Antibody Fv variants against a cyanobacterial ArsR-type protein

The starting design is an antibody Fv modelled against an HTH arsR-type domain-containing protein from Cyanobacteriota. Every structure and binding effect described here is computed rather than measured.

Target: MKRTLELNQLEKLADRFKILSEASRLQILQAICQDERSVSEICDRTKLNQANVSKHLQLLKSAGVVACRRVGICRYYRIIDLDLLDLCSRGDRQIEPES

Starting design: VH: EVQLVESGGGLVQPGGSLRLSCAASGFTSDDKYMNWVRQAPGKGLEWVGEISEGLLSITTHYAESVKGRFTISRDDSKNSLYLQMNSLKTEDTAVYYCARLLVIVDEDDDGHIFVDPWGQGTTVTVSS VL: DIVMTQTPLSLSVTPGQPASISCKSSQSVRNYFGENLLNWVLQKPGQSPQRLIYEASNRFSGVPDRFSGSGSGTDFTLKISRVEAEDVGVYYCMQLKRPYTFGQGTKLEIK

The predicted pose of the binder on its target:
């Protein structure tokens, strides 16, 4: 049986796609697929500036996609969305070089 | 605190269908991963399936033993989780529990994954 | 699928004595961040499963400190330092890497 989506459900789905529609946000997610990383490490891997990275990480955190762990003065971000982590594993095998 | 109460169990003949409901006290952003687990008489616990509302989409996952016959759905406006069981077999006789898999960030910002809470169960008997 | 094997399957203990339950997985239950995705649950007679331990060693709130979990990777142990009458039931380990799987259960009885 096929479920018909109501307007409010369509709006939620559209908001989720907006989160994933930015190339910079996808680069940031790719940078933390294998491991938690600091803002500085994410900047180094993505070549994005710190303000850009911090803005996107805050959006992802507010959406429940990433979590921030404090270790002393450093903040480390990791993906907590289980379905996105499944995609990371698949993408890591296809894209990321073994080293 | 979320509470889960299952209903809809009963007696059904092989080949029949039954829909189970799990009423939650309220779904929040923490209720992304809802599960069905069953226990045949005198047997252990067996995972049946999961519905998740992840960032990308609503997805479902099923144990091989029920794939193609069972469908999990949810209705957030009614705070309800459903298990549609079709083509029932005698080996589907069990107590069915709903359970939430929770992904949280604690006070130290460490992430944790665990199952809490468990429902009380509803009994399905598949018999001629 | 990750197979979870519990030993023993049945355990009879004199009140006040310790009990120990082993759970072994066919492959690692660690996630990417090194966390052991292993829960222990107790099912008392006639009741639904109830939570005891998460991440192999962390007690849920309200669980008595006589329960302790240990282990890593593929080998896990649940210990009860002094068994009480209320501890009777079936103990399951459950791993949380999809698809989720349970051990066979260990029935704890009082002599």
């Amino acid at each position: 049986m096929k479920r018909t989506l109501e307007l409010n459900q369509l709006e939620k789905l559209a908001d989720r796609f907006k989160i994933l529609s930015e190339a910079s946000r996808l680069q940031i997610l790719q940078a933390i697929c294998q491991d938690e990383r600091s803002v500085s490490e994410i900047c180094d891997r993505t070549k994005l500036n710190q303000a850009n990275v911090s803005k996107h990480l805050q959006l992802l955190k507010s959406a429940g996609v990433v979590a921030c762990r404090r270790v002393g003065i450093c903040r480390y971000y990791r993906i907590i969305d289980l379905d996105l982590l499944d995609l990371c594993s698949r993408g890591d095998r296809q894209i990321e070089p073994e080293s | 605190e979320v509470q889960l109460v299952e209903s809809g169990g009963g007696l059904v003949q092989p080949g029949g269908s039954l829909r189970l409901s799990c009423a939650a006290s309220g779904f929040t952003s923490d209720d992304k991963y809802m599960n069905w687990v069953r226990q045949a008489p005198g047997k252990g616990l067996e995972w049946v399936g999961e519905i998740s509302e992840g960032l990308l989409s609503i997805t479902t996952h099923y144990a091989e033993s029920v794939k193609g016959r069972f469908t999990i759905s949810r209705d957030d406006s009614k705070n309800s989780l459903y298990l549609q069981m079709n083509s029932l077999k005698t080996e589907d006789t069990a107590v069915y529990y709903c359970a939430r898999l929770l992904v949280i960030v604690d006070e130290d910002d460490d992430g944790h994954i665990f199952v809490d809470p468990w429902g009380q169960g509803t009994t399905v008997t598949v018999s001629s | 699928d990750i197979v979870m094997t519990q030993t023993p399957l049945s355990l009879s203990v004199t009140p006040g004595q310790p009990a120990s339950i082993s759970c072994k997985s066919s492959q690692s239950v660690r996630n990417y961040f090194g966390e052991n995705l292993l829960n222990w649950v107790l099912q008392k007679p006639g009741q639904s499963p109830q939570r005891l331990i998460y991440e192999a060693s962390n007690r849920f709130s309200g669980v008595p400190d006589r329960f302790s979990g240990s282990g890593s990777g593929t080998d896990f142990t649940l210990k009860i330092s002094r068994v009480e009458a209320e501890d009777v039931g079936v103990y399951y380990c459950m791993q949380l890497k999809r698809p989720y799987t349970f051990g066979q259960g260990t029935k704890l009885e009082i002599k």

Binder residues carry H: for the heavy chain or L: for the light chain, and target residues have no prefix. Numbering is sequential along each chain and follows no antibody scheme.

The Fv sits over the target segment from Arg78 to Leu87, where a strand leads through a loop into a helix. H:Tyr33 and H:Val103 lie against Leu82, while H:Leu55 and H:Leu56 cover a hydrophobic patch of Ile19, Leu20, Val65 and Leu87. H:Ser52 hydrogen-bonds to Asp83, and H:Lys32 to the backbone of Gly64. Salt bridges join L:Arg98 to Asp83 and Asp86, L:Glu35 to Arg78, and H:Asp109 to Arg70. L:Tyr32 and L:Phe33 add aromatic contacts.

Each design is built on and compared with the reference, meaning the best design so far, initially the starting one.

1. H:V103F puts an aromatic ring in CDR-H3 where valine rests against Leu82. The replacement is expected to weaken binding and is dropped. The variant has no reliably modelled pose, so its contacts cannot be read. The space beside Leu82 may be too small for phenylalanine.

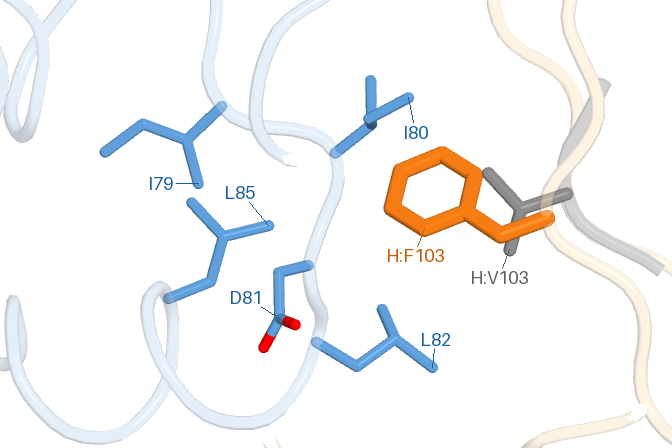
H:V103F near target Ile80, Leu82 and Leu85, with the old side chain in gray, the new one in orange and target residues in blue. In every panel, a dashed line is a polar contact in that particular model; the text goes by what most predictions agree on, which may be fewer bonds.

2. H:T59H replaces a CDR-H2 threonine that only grazes Asp83. The predicted consequence for complex formation is no real difference, and the reference stands. Histidine makes fuller contact with Asp83, while H:Leu55 loses its contact with Ile19. These changes may offset each other, or each may be worth little.

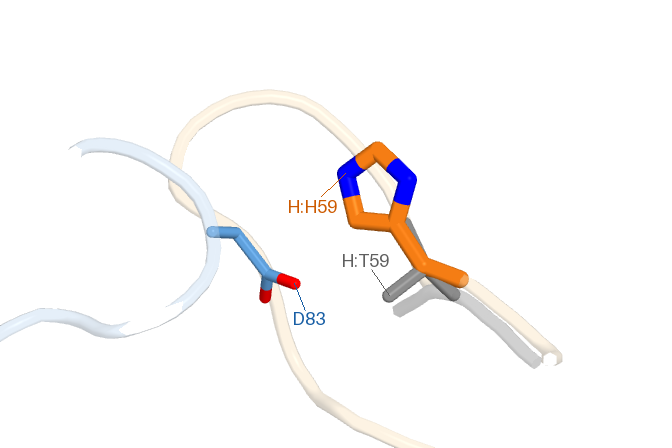
H:T59H beside target Asp83.

3. H:T59Y places a larger ring at the same marginal contact with Asp83. When it is introduced, the modelled complex is about as tight as before, so threonine stays. Tyrosine lies against Asp83 with no loss elsewhere, which suggests that covering more of this aspartate adds little in itself.

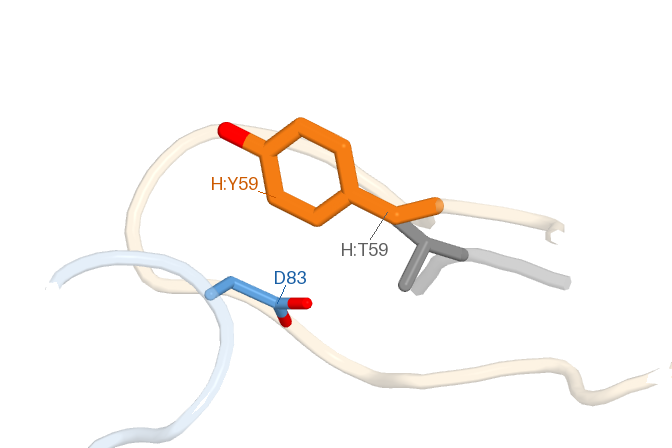
H:T59Y beside target Asp83.

4. L:R98L substitutes a hydrophobic side chain for the CDR-L3 arginine that pairs with Asp83 and Asp86. Swapping it in leaves a weaker predicted binder, and arginine is retained. No dependable pose emerges. Leucine cannot form salt bridges, so the likely cost is leaving these carboxylates without their positive partner.

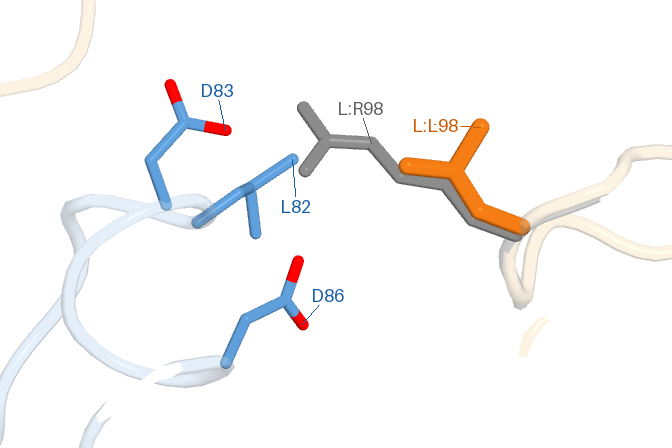
L:R98L laid onto the earlier design's pose, with target Leu82, Asp83 and Asp86.

5. H:Y33M removes the CDR-H1 tyrosine that lies on Leu82 and hydrogen-bonds to its backbone. This is expected to weaken binding, and the reference is unchanged. The variant's placement is too uncertain to interpret. Methionine offers neither the hydroxyl nor the rigid ring, and either absence could matter.

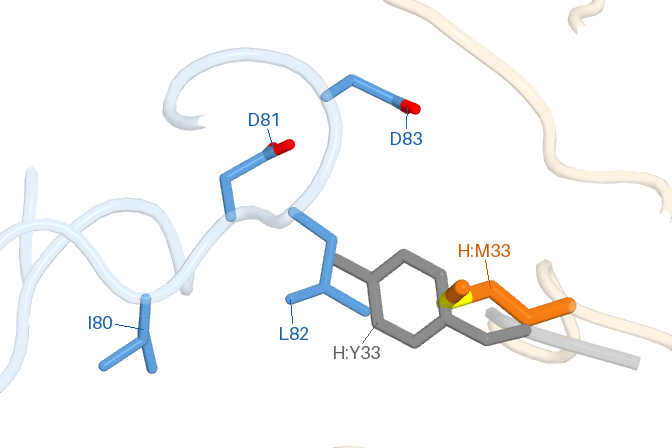
H:Y33M with target Ile80, Asp81, Leu82 and Asp83.

6. L:Y32K exchanges a CDR-L1 tyrosine resting on Leu85 for lysine. The computed effect on complex formation is a gain, and this design becomes the reference. Lysine hydrogen-bonds to the backbone of Cys33, while elsewhere H:Asp109 loses its salt bridge with Arg70. A flexible side chain ending in an amine is well suited to reaching a loop carbonyl, and that bond plausibly outweighs the lost contacts.

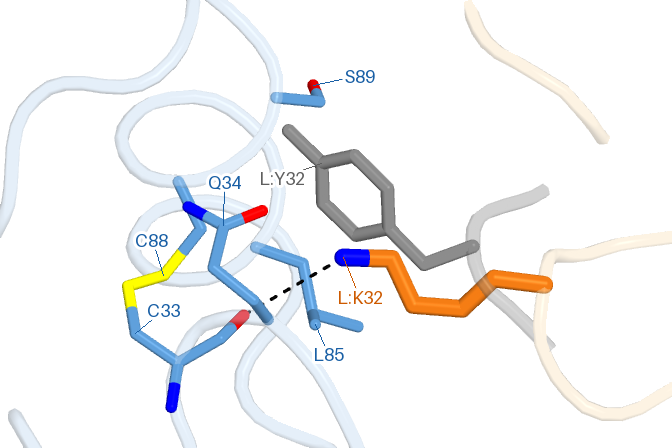
L:Y32K among target Cys33, Gln34, Leu85, Cys88 and Ser89.

7. H:S57G removes the side chain of a CDR-H2 serine that just brushes Arg16. With glycine in place, the complex is predicted to be far tighter, and the replacement joins L:Y32K in the reference. Glycine itself still hardly meets Arg16, but its neighbours engage: H:Glu53 forms a salt bridge with Arg16, and H:Leu56 and H:Thr59 settle against Asp83. Glycine allows backbone angles that are costly for other residues, so it probably lets the loop fit the target more closely.

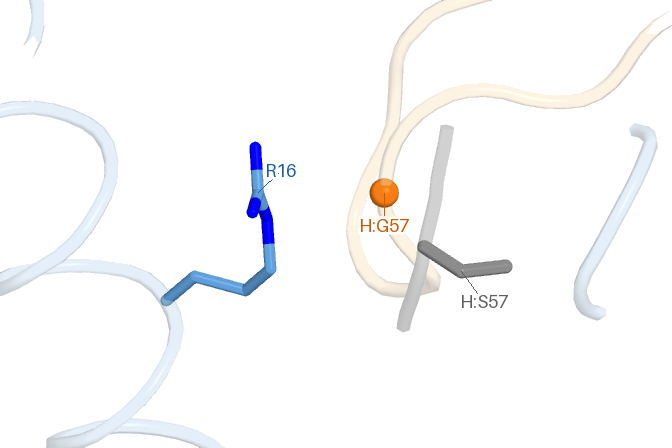
H:S57G near target Arg16.

8. H:E107D shortens a CDR-H3 glutamate that, in the current reference, forms salt bridges with Lys61 and Arg70 and a backbone-to-backbone hydrogen bond with Arg70. The swap gives an about equally good binder in the prediction and is not kept. Aspartate preserves the Lys61 pairing and the backbone bond but loses the Arg70 salt bridge, which therefore seems to contribute little.

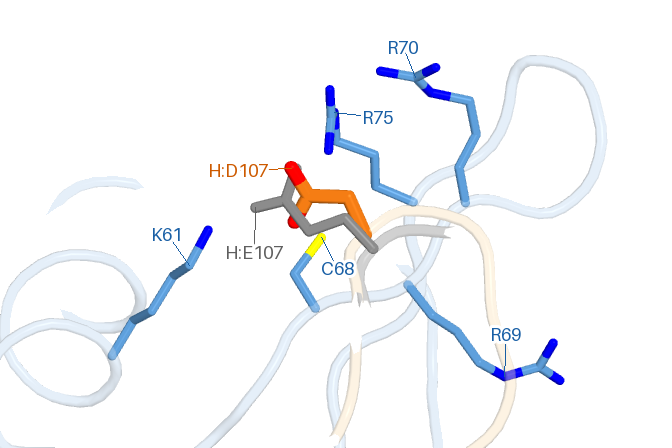
H:E107D with target Lys61, Cys68, Arg69, Arg70 and Arg75.

9. L:R98H alters the arginine that bridges Asp83 and Asp86 and now also leans on Leu82. It is expected to weaken binding and is set aside. Histidine keeps only a glancing contact with Asp86. Since it is shorter and mostly uncharged at neutral pH, this result and the leucine one suggest that the site needs a positive charge with long reach.

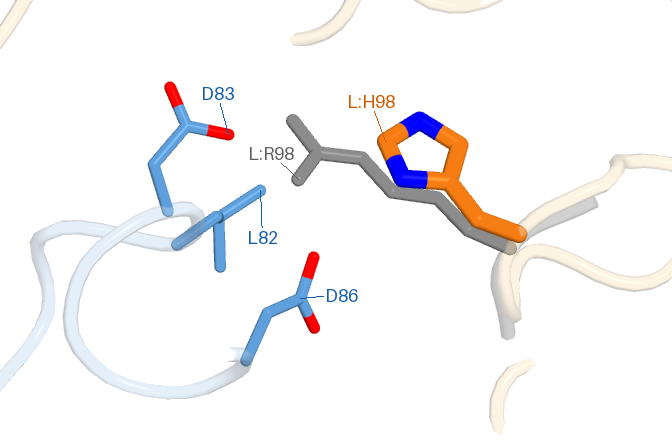
L:R98H with target Leu82, Asp83 and Asp86.

10. H:V105M lengthens a CDR-H3 side chain that touches Ala67. Predicted complex formation shows essentially no difference, so valine remains. Methionine extends across Ala67, Cys68, Arg69 and Arg78. The wider contact may only just repay the cost of ordering a flexible side chain.

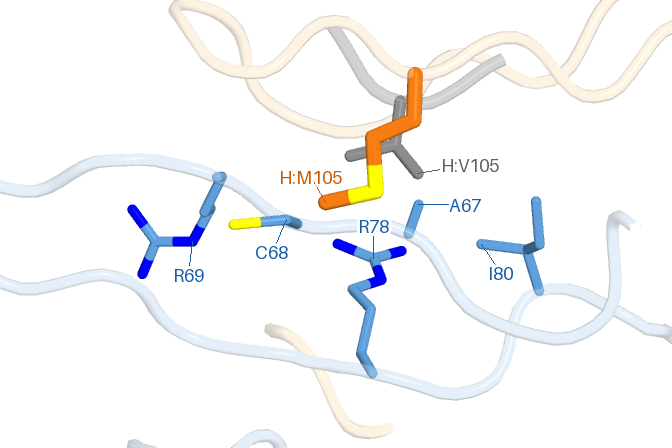
H:V105M with target Ala67, Cys68, Arg69, Arg78 and Ile80.

11. H:Y33W sets a bulkier aromatic in place of the tyrosine that holds Leu82 by side chain and backbone. When it is introduced, the modelled complex is weaker, and tyrosine stays. Tryptophan lies against Asp81 and Leu82 but makes no hydrogen bond to the backbone. Taken with the methionine result, this points to the tyrosine hydroxyl as something hydrophobic contact does not replace.

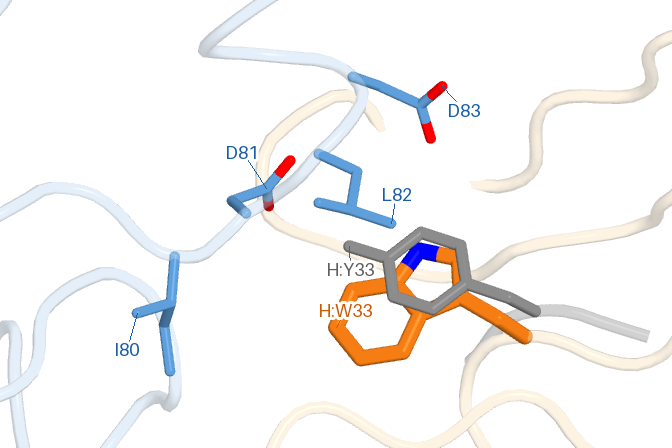
H:Y33W with target Ile80, Asp81, Leu82 and Asp83.

12. L:F33D puts a carboxylate in CDR-L1 where phenylalanine contacts Asp35, Arg78 and Leu85. Swapping it in is predicted to leave a weaker binder, and it is dropped. Aspartate forms a salt bridge with Arg78 but gives up Asp35 and Leu85 and sits near the like charge of Glu36. Elsewhere, H:Asp109 picks up Lys61 and Cys68, H:Thr59 loses Asp83, and H:Glu107 loses its Lys61 salt bridge and backbone bond to Arg70. Repulsion and the missing ring probably cost more than the new pairings return.

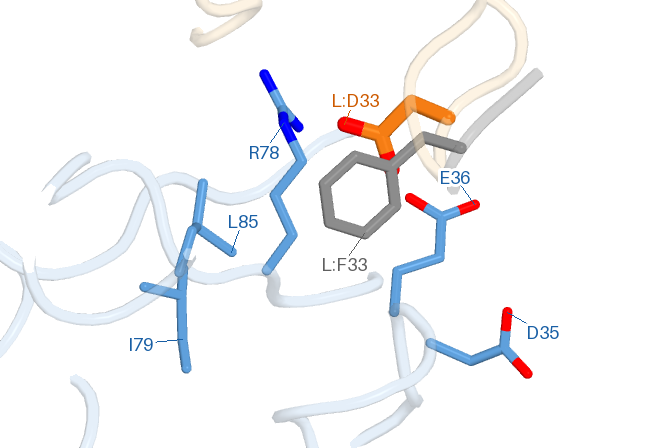
L:F33D with target Asp35, Glu36, Arg78 and Leu85.

13. H:G111V adds a branched side chain to a CDR-H3 glycine that makes only slight contact with Arg78 in the reference. The replacement is expected to improve binding and is carried forward. Valine fits against Arg78 and Ile80, and the loop's other contacts shift. H:Asp109 now lies against Arg69 and binds Arg70 through a salt bridge and a hydrogen bond to its backbone. H:Val105 leaves Ala67, and H:Glu107 loses its Lys61 salt bridge and backbone bond to Arg70. Filling the space by Ile80 is a likely source of the gain, though the rearrangement may contribute.

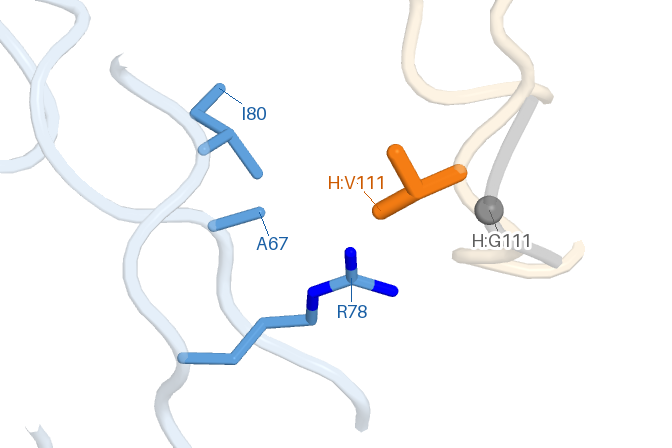
H:G111V with target Ala67, Arg78 and Ile80.

14. H:E107Q neutralizes a glutamate that now only skims Arg70. The computed consequence for complex formation is negligible, and the reference holds. Glutamine is just as peripheral, so the charge appears dispensable in this arrangement of the loop.

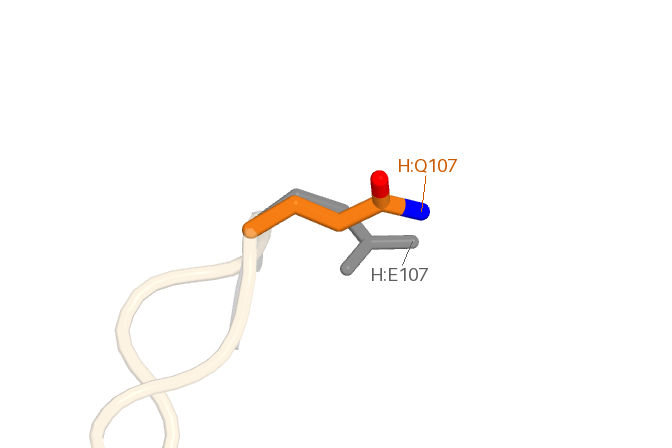
H:E107Q, with no target residue close enough to be drawn.

15. H:D109E adds a methylene to the aspartate that contacts Arg69 and binds the side chain and backbone of Arg70. With this replacement, the predicted complex is about as tight, and aspartate is retained. Glutamate keeps these interactions and adds some packing against Arg70. Either carboxylate seems able to serve this flexible arginine.

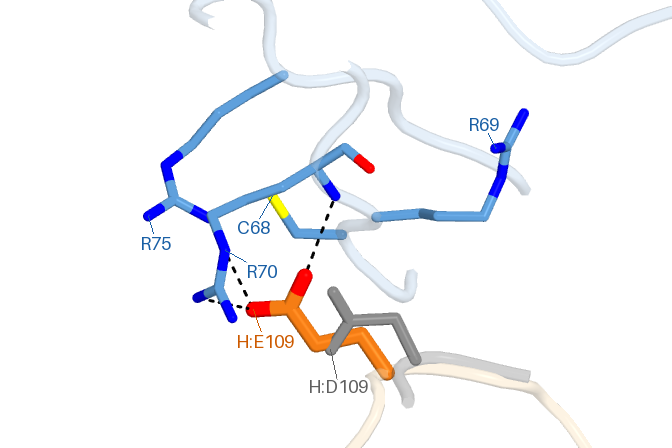
H:D109E with target Cys68, Arg69, Arg70 and Arg75.

16. H:T59R introduces a positive charge where threonine now rests against Asp83. The swap leaves a comparable binder by prediction and is not adopted. Arginine touches Asp83 without forming a salt bridge. As with histidine and tyrosine, the position seems to offer a loose contact that quite different side chains can supply.

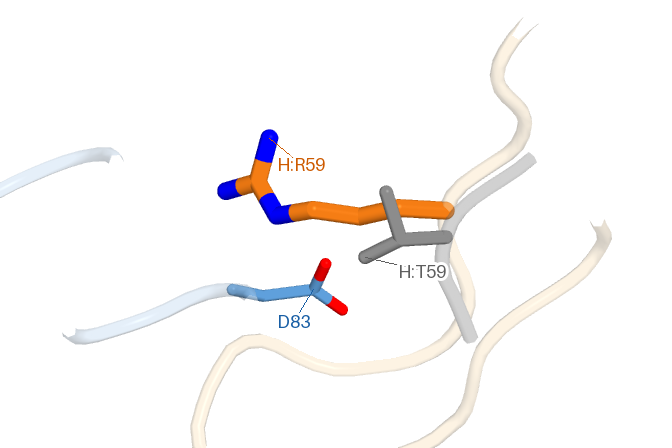
H:T59R beside target Asp83.

17. H:S29E changes a CDR-H1 serine that has no consistent contact with the target. It is expected to leave binding much as it is, so serine stays. Glutamate reaches Lys12 and forms a salt bridge. At the rim of the interface, competition from water probably makes that pair worth little.

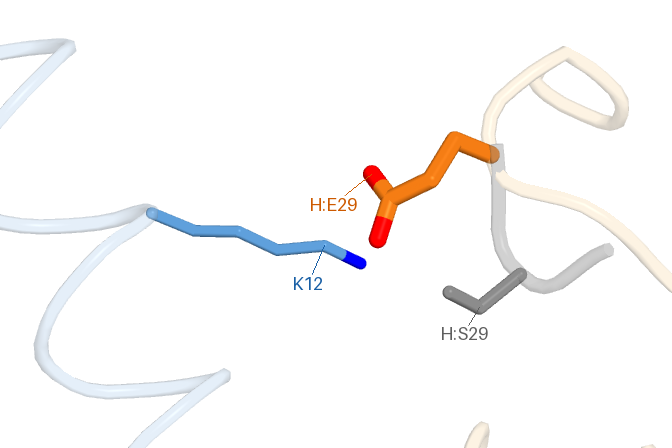
H:S29E near target Lys12.

18. H:E107A cuts the glutamate at the fringe of Arg70 back to a methyl group. The predicted effect on complex formation is no appreciable difference, and the reference is kept. Alanine also scarcely meets Arg70. Together with aspartate and glutamine, it suggests that this side chain bears little of the interaction.

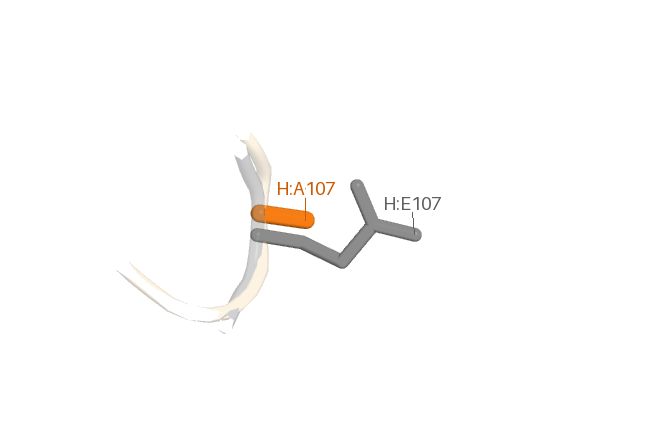
H:E107A, with no target residue close enough to be drawn.

The best design overall is design 13, which carries H:S57G/H:G111V/L:Y32K. It is predicted to bind far better than the start, and its interface is modelled with confidence.

Final design: VH: EVQLVESGGGLVQPGGSLRLSCAASGFTSDDKYMNWVRQAPGKGLEWVGEISEGLLGITTHYAESVKGRFTISRDDSKNSLYLQMNSLKTEDTAVYYCARLLVIVDEDDDVHIFVDPWGQGTTVTVSS VL: DIVMTQTPLSLSVTPGQPASISCKSSQSVRNKFGENLLNWVLQKPGQSPQRLIYEASNRFSGVPDRFSGSGSGTDFTLKISRVEAEDVGVYYCMQLKRPYTFGQGTKLEIK

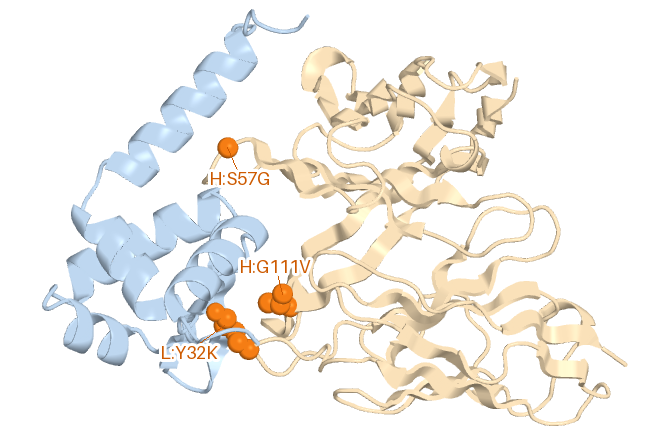
The whole final complex, with the target in pale blue, the binder in pale orange and the side chains that differ from the start as orange spheres.

The predictions favor a binder centred on the target's Leu82, Asp83 and Asp86. That means tyrosine at H:33 to bond with the Leu82 backbone, a compact hydrophobic residue such as valine at H:103, and arginine at L:98 to span the aspartates. In CDR-H2, glycine at H:57 gives the largest predicted gain, apparently by helping its neighbours reach Arg16 and Asp83. H:Leu55 and H:Leu56 cover the nearby hydrophobic surface, although no variant tests them.

Around Arg78, the preferred side chains are valine at H:111, which also meets Ile80, and phenylalanine at L:33, with L:Glu35 supplying the countercharge. Lysine is favored over tyrosine at L:32, where it reaches the Cys33 backbone, and either acidic residue at H:109 suits Arg70.

The predictions argue against a bulky ring at H:103, losing the hydroxyl at H:33, a shorter uncharged residue at L:98, and a negative charge at L:33 beside Glu36. Positions H:29, H:59, H:105 and H:107 tolerate the replacements tried, but added contacts among them, even a new salt bridge, bring no clear gain in predicted binding.